# A nanobody against the helix and strand face of a DUF503 protein

The DUF503 domain-containing protein from a candidate division WOR-3 bacterium posed a problem of mixed chemistry. At the site, a helix lay beside a strand, and aromatic and aliphatic side chains were interspersed with charged ones. A binder had to cover the nonpolar surface while giving partners to any polar groups it cut off from water.

Target sequence: MTVNLLIIDCLCGNGHSLKDKRRFLNSLFAQLKKEFNISIVEIDYQDLWQRSKLAICFVNNSSENSFKTKNNLLKFLENYPNFTILDYHYQKLY

Starting nanobody: EVQLLESGGGLVQPGGSLRLSCAASGRTSIILVTGWFRQAPGKGREFVATIDDVLGRIYYGDSVKGRFTISRDNSKNTAYLQMNSLRAEDTAVYYCAAAENFSRRFSSTNYYDYWGQGTQVTVSS

Predicted complex (target, then binder):
């Protein structure tokens, strides 16, 4: 069993308000949860209209499956419209 | 642990070409980002190129853009630097570097977790 953390620093949406950003993030989170068995939350830049830091946590049954899920999450986000990864950091917590 | 081993350095005339290789061994499944740096005599390490295969992003230093090409063969855990139109100022020890995370600071040496021993490239007539 593995417990995994993926931190994403990003630009999200092209909105002109915090309400626009929350609508964008809510849609992104819903689509991510359809494709992946994850927990996700905004952990920083809550007061900025187009900047966010996201924490993604997930469990897996092996390190190899954990790396596969991490890579697939990153590919999904890289191809998501109006979402730009600035940095990512992966850490196996357990 | 990850170990990186560079090869393909040597002596070449101006205008010539060389292909450098960086073979990774150990826990290579954790390597997502591979970069090349170079150090000329009396200078610090200069950013040359980086590749993130998961995001499909490639970056070059301004001094090599258009002349050098970075690539990666994941089946061999090997990154390559194709160097064309070589000049005297390209003379340096070339270092391979690797990281398991991506950062906008990919041109900084402090970003990379693993380093090779270096391979000498000498461009002279």
């Amino acid at each position: 069993m593995t417990v995994n953390l993926l931190i994403i620093d990003c630009l999200c949406g092209n909105g002109h308000s915090l309400k626009d950003k929350r609508r964008f993030l809510n849609s992104l989170f819903a689509q991510l949860k359809k494709e992946f068995n994850i927990s996700i939350v905004e952990i920083d830049y809550q007061d900025l209209w187009q900047r966010s830091k996201l924490a993604i946590c997930f469990v897996n049954n092996s390190s190899e499956n954990s790396f596969k899920t991490k890579n697939n999450l990153l590919k999904f986000l890289e191809n998501y419209p109006n979402f730009t990864i600035l940095d990512y950091h992966y850490q196996k917590l357990y | 642990e990850v170990q990186l081993l560079e090869s393909g350095g040597g002596l070449v005339q101006p205008g010539g070409s060389l292909r450098l290789s960086c073979a990774a061994s150990g826990r290579t499944s954790i390597i997502l980002v591979t970069g090349w740096f170079r150090q000329a005599p009396g200078k610090g390490r200069e950013f040359v190129a980086t590749i993130d295969d998961v995001l499909g992003r490639i970056y070059y230093g301004d001094s090599v853009k258009g002349r050098f090409t970075i690539s990666r063969d994941n089946s061999k855990n090997t990154a390559y630097l194709q160097m064309n139109s070589l000049r005297a100022e390209d003379t340096a020890v070339y270092y391979c570097a690797a990281a398991e995370n991506f950062s906008r600071r990919f041109s900084s040496t402090n970003y990379y977790d693993y380093w090779g021993q270096g391979t000498q490239v000498t461009v002279s007539s």

All structures and effects on binding came from a model's predictions, and none was measured. Numbering is sequential along each chain and follows no antibody scheme. Each mutant was compared with the template, the best design up to that point, and every swap was in the nanobody.

## CDR2 and CDR3 along the target strand

The double swap L55N/S103Q ranked far worse than the starting template. In CDR2, L55 had rested against target L74, E78 and Y88, while S103 in CDR3 had hydrogen-bonded to target D87. The mutant could not be placed reliably. Putting an amide in a largely nonpolar spot may have been costly, but the effects of the swaps could not be separated.

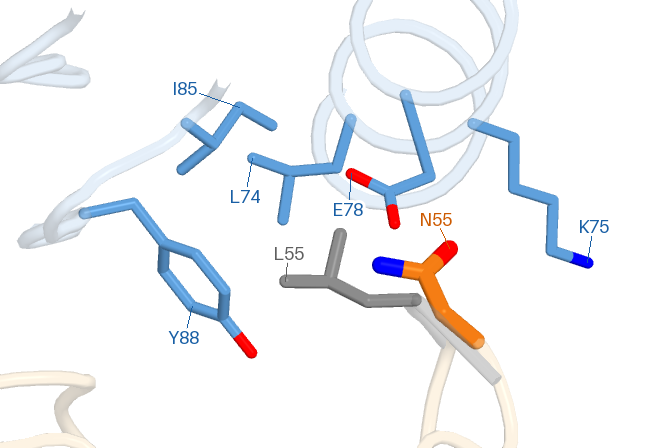
L55N is laid onto the earlier pose, with the old side chain gray, the new one orange, and target L74, K75, E78, I85 and Y88 blue. Only one of the repeated predictions is pictured each time, with dashes for its possible hydrogen bonds; the description keeps to bonds found in a majority of the models.

F102M, in CDR3, was computed to be strongly unfavorable. F102 had touched target L86 and Y88 and paired its backbone with that of Y88. No trustworthy pose emerged for the mutant, but a flexible methionine may have supported that pairing less well than a rigid ring.

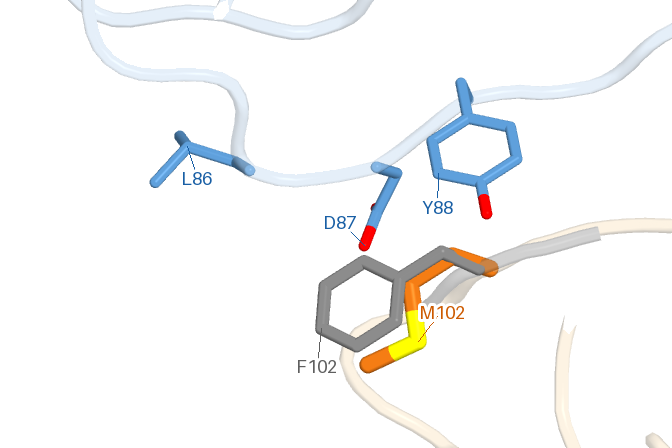
F102M is shown with target L86, D87 and Y88.

L32V, in CDR1, ranked better and became the template. Valine met target Y88 just as leucine had, while nanobody V54 lost its contact with target K75. These contacts did not explain the gain.

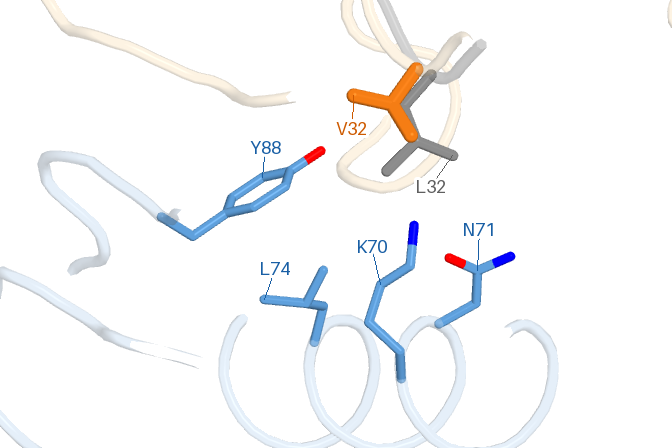
L32V appears beside target K70, N71, L74 and Y88.

## CDR3 around target D87 and H89

With R104V, the design ranked worse. Arginine had formed salt bridges with target D9 and D87, despite the positive charge of target R51 nearby. Valine kept the backbone hydrogen bond to D87 and the contact with target L86, even adding a backbone bond to L86. That apparently did not repay the lost charge pairing.

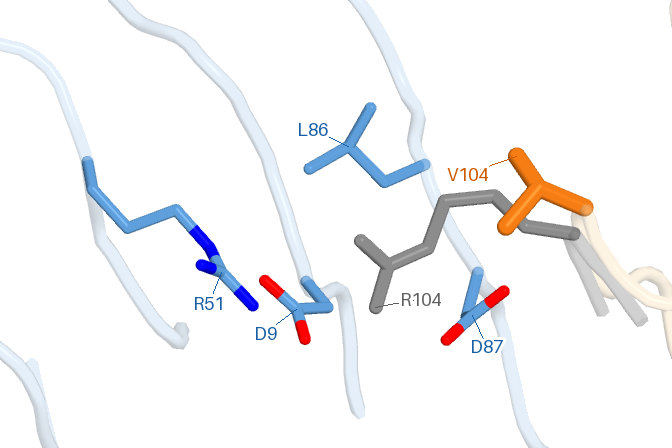
R104V is shown with target D9, R51, L86 and D87.

S103P was computed to be highly unfavorable. It removed the hydroxyl that had bonded to target D87, and the mutant's position on the target was uncertain. Proline also restricts the backbone and lacks an amide hydrogen, so it may have distorted the loop.

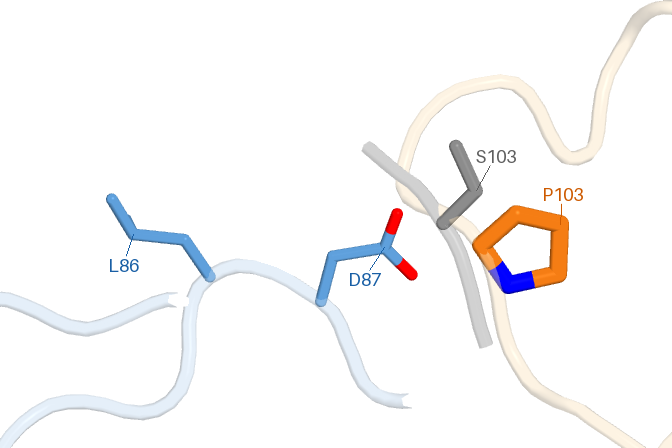
S103P appears beside target L86 and D87.

N101F ranked far worse. Asparagine had lain against target H89 and hydrogen-bonded to the backbone of target Y90. Phenylalanine kept only the H89 contact, suggesting that extra nonpolar surface was a poor substitute for a well-placed polar group.

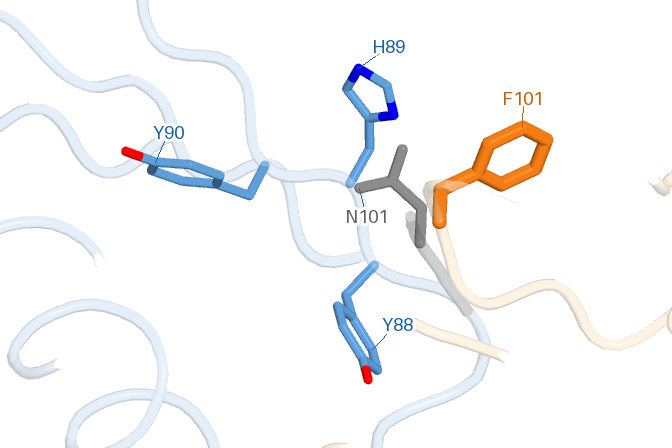
N101F is shown with target Y88, H89 and Y90.

The R104N mutant ranked far below the template. Of arginine's interactions, only the backbone bond to target D87 survived. Nanobody S29 also left target F67, and nanobody F102 left target L86. Asparagine lacked both arginine's charge and valine's contact with L86, which may account for the large penalty. None of these CDR3 swaps was kept.

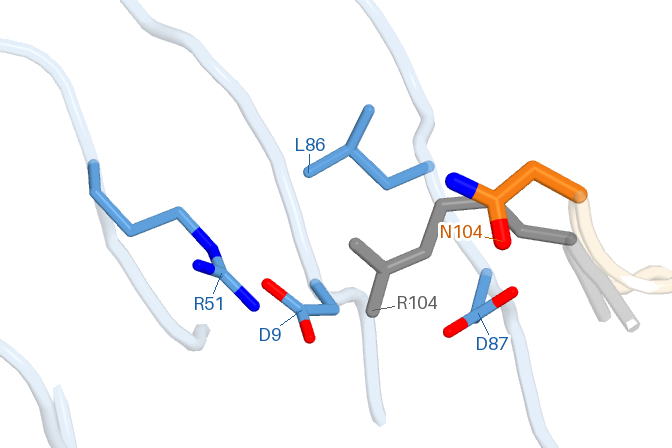
R104N appears among target D9, R51, L86 and D87.

## The aromatic rings of target F67 and Y88

S29F, in CDR1, was computed to be favorable and joined V32 in the template. Both serine and phenylalanine touched F67 on the target helix. The new side chain may have fitted there better, but it gained no new partner, so the cause remained unclear.

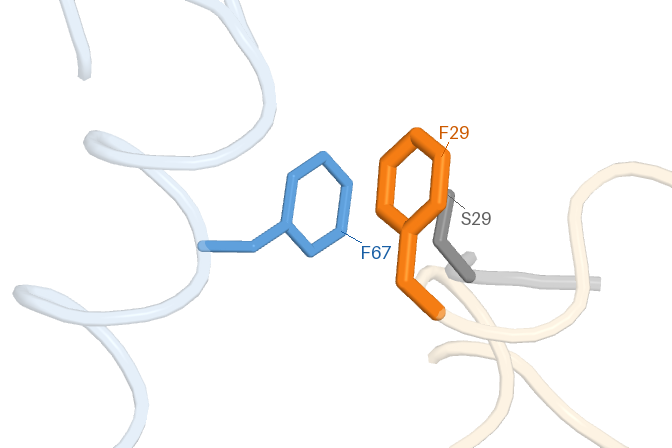
S29F is shown next to target F67.

D52N, in CDR2, ranked far worse. Aspartate had hydrogen-bonded to target Y88, whereas asparagine only grazed it. Nanobody V32 also lost Y88, and nanobody L55 and R57 lost their packing against target I85. An amide can bond to tyrosine, so the trouble probably lay in how it was positioned in this template.

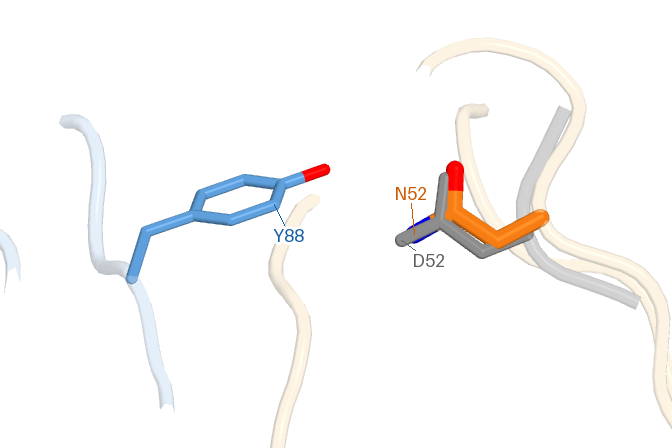
D52N appears beside target Y88.

F102W was computed to be unfavorable. Tryptophan preserved the backbone pairing and contact with target Y88 but gave up target L86. Although nanobody N101 now reached Y88, V32 lost its contact with that ring and D52 lost its hydrogen bond to it. Nanobody R57 also stopped packing against target I85. The larger ring seemed to unsettle this set of neighbors.

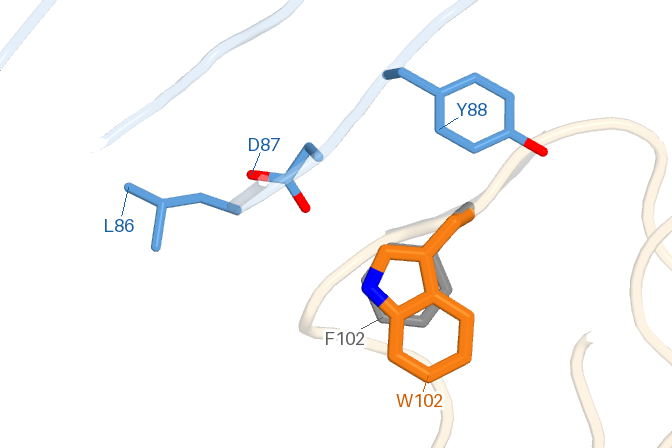
F102W is shown with target L86, D87 and Y88.

## CDR1 and CDR2 facing the target helix

I30L left the ranking essentially unchanged, and I30 stayed. Either isomer lay against target F67, as suited such a conservative swap. Elsewhere, nanobody R104 gained a backbone bond with target L86, while nanobody R57 lost its packing against target I85.

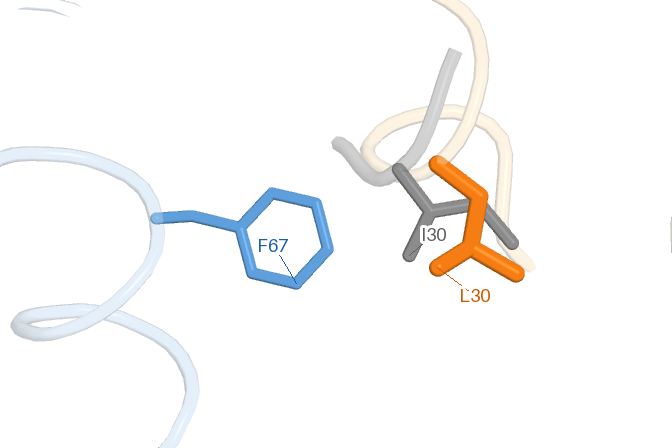
I30L appears next to target F67.

V32D ranked better and was carried forward. Valine had simply touched target Y88. Aspartate kept that contact, hydrogen-bonded to the tyrosine and formed a salt bridge with target K70. A position that had looked nonpolar thus had polar partners within reach, and a short carboxylate probably helped by engaging helix and strand together.

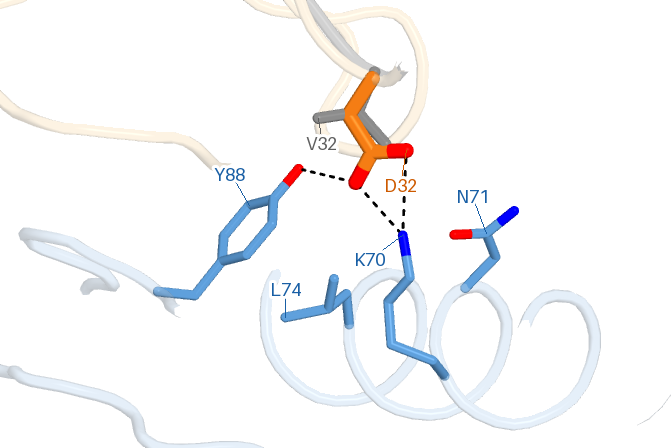
V32D is shown with target K70, N71, L74 and Y88.

F29R/I30E was computed to be roughly neutral and was not adopted. Both new side chains still met target F67, although position 29 lost the contact with target E64 that phenylalanine had in this template. Long charged side chains can lean on a ring with their hydrocarbon stems while their tips stay in water, which may explain the tolerance.

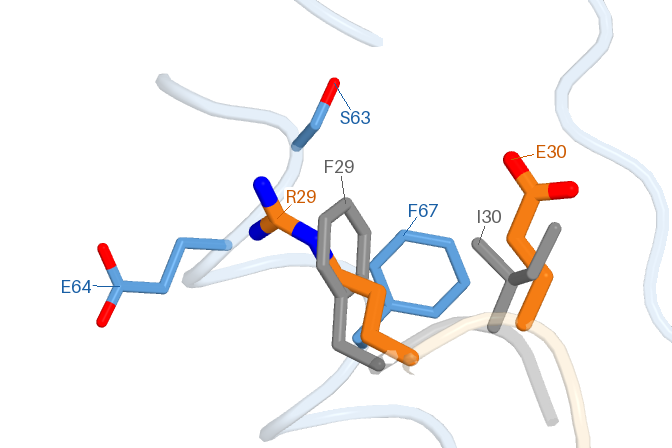
F29R/I30E appears with target S63, E64 and F67.

For L55F, the computed effect was strongly unfavorable. Phenylalanine touched the same target residues as leucine, namely L74, E78, I85 and Y88, but nanobody D52 lost its hydrogen bond to Y88. The bulkier, flatter side chain may have fitted poorly even with its partners unchanged.

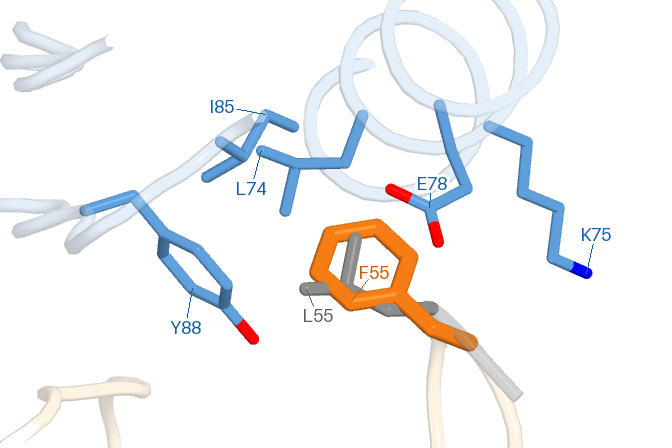
L55F is shown among target L74, K75, E78, I85 and Y88.

F29N ranked level with the template, which retained F29. Asparagine kept the contact with target F67 and lost the one with target E64. Whatever had favored phenylalanine over serine, an aromatic ring did not appear necessary here.

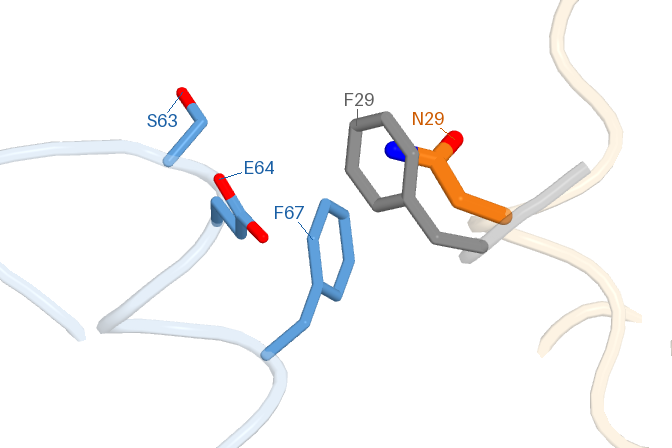
F29N appears beside target S63, E64 and F67.

## The loops around target Y88 and Y90

E100Y, in CDR3, ranked worse. Glutamate had only brushed target Y88, and tyrosine made similarly faint contact with target K70, Y88 and Y90. Nanobody R27 gained a hydrogen bond to target S63, so the contacts offered no clear reason for the decline.

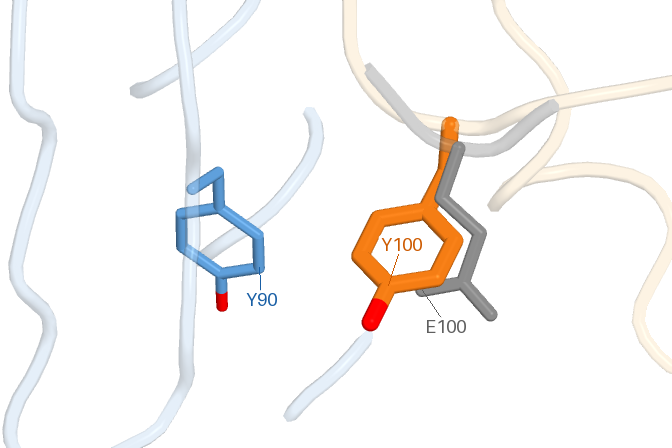
E100Y is shown near target Y90.

F29W/N101L was computed to be very unfavorable. Tryptophan added target S63 to the E64 and F67 contacts at position 29. Leucine touched target Y90 but lacked asparagine's hydrogen bonds to target H89 and the Y90 backbone. Nanobody D52 and F102 both lost their hydrogen bonds with target Y88, and F102 left target L86. The earlier N101F result made N101L the likelier cause, although neither swap was tested alone.

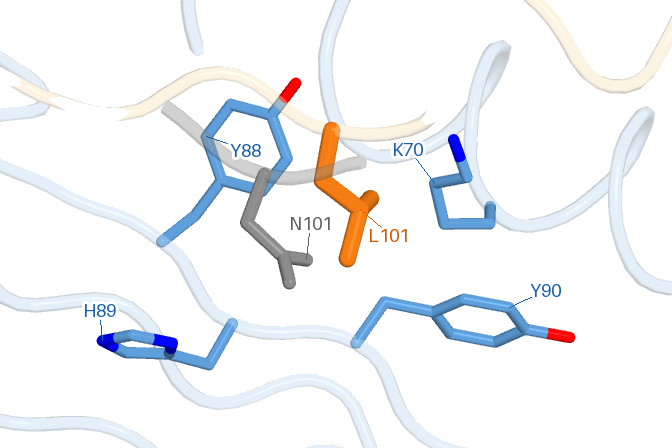
N101L appears with target K70, Y88, H89 and Y90.

D52N/F102W ranked better and became the template. N52 hydrogen-bonded to target Y88, as aspartate had. W102 kept the backbone pairing and contact with Y88, and traded packing against target L86 for a hydrogen bond to its backbone. Nanobody S103 lost its bond to target D87.

Each swap had been unfavorable alone, but those mutants carried V32, and this one carried D32. The swaps may have accommodated each other, or D32 may have steadied the surroundings of target Y88 enough to admit them. The comparison could not distinguish these explanations.

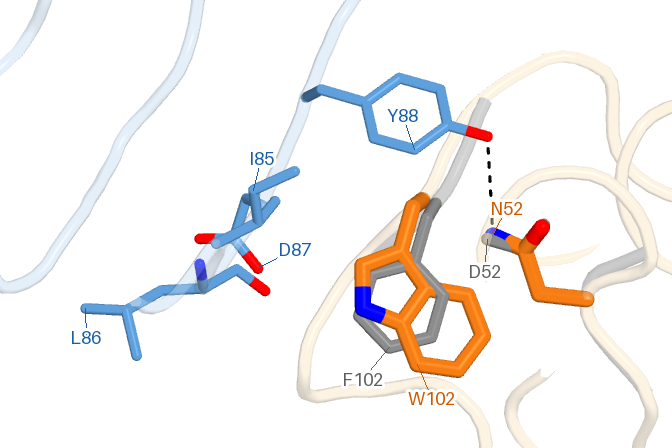
D52N/F102W is shown with target I85, L86, D87 and Y88.

## The whole interface

The best design carried S29F/L32D/D52N/F102W. It ranked far better than the start, and its interface was predicted with confidence.

Final nanobody: EVQLLESGGGLVQPGGSLRLSCAASGRTFIIDVTGWFRQAPGKGREFVATINDVLGRIYYGDSVKGRFTISRDNSKNTAYLQMNSLRAEDTAVYYCAAAENWSRRFSSTNYYDYWGQGTQVTVSS

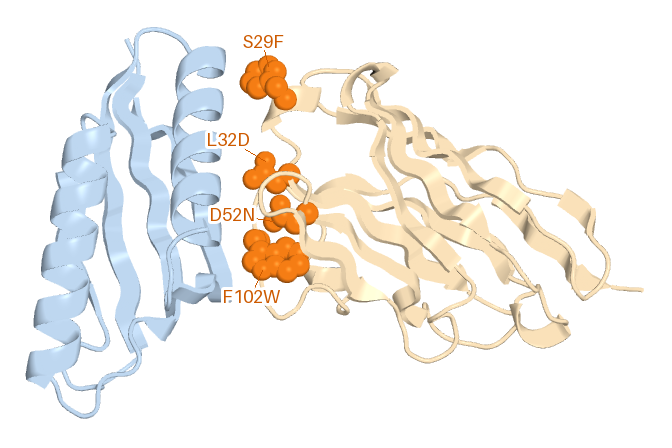
The whole final complex shows the target in pale blue, the nanobody in pale orange and the side chains changed from the start as orange spheres.

The predictions favored a binder built around target Y88 and its strand. In CDR1, that meant a short acid at position 32, reaching both Y88 and target K70. In CDR2, it meant a hydrogen-bonding group at 52 and leucine at 55. Nanobody V54 against the helix and R57 paired with target E78 were never varied. In CDR3, the predictions preferred asparagine at 101 for the target backbone, an aromatic ring at 102, and arginine at 104 for target D9 and D87. N52 and W102 were favored only together, in a design carrying D32.

Nanobody positions 29 and 30, over target F67, tolerated varied chemistry, although phenylalanine outranked serine at 29. Elsewhere in the nanobody, the predictions argued against phenylalanine at 55, tyrosine at 100, nonpolar side chains at 101, methionine at 102, proline at 103 and loss of the positive charge at 104.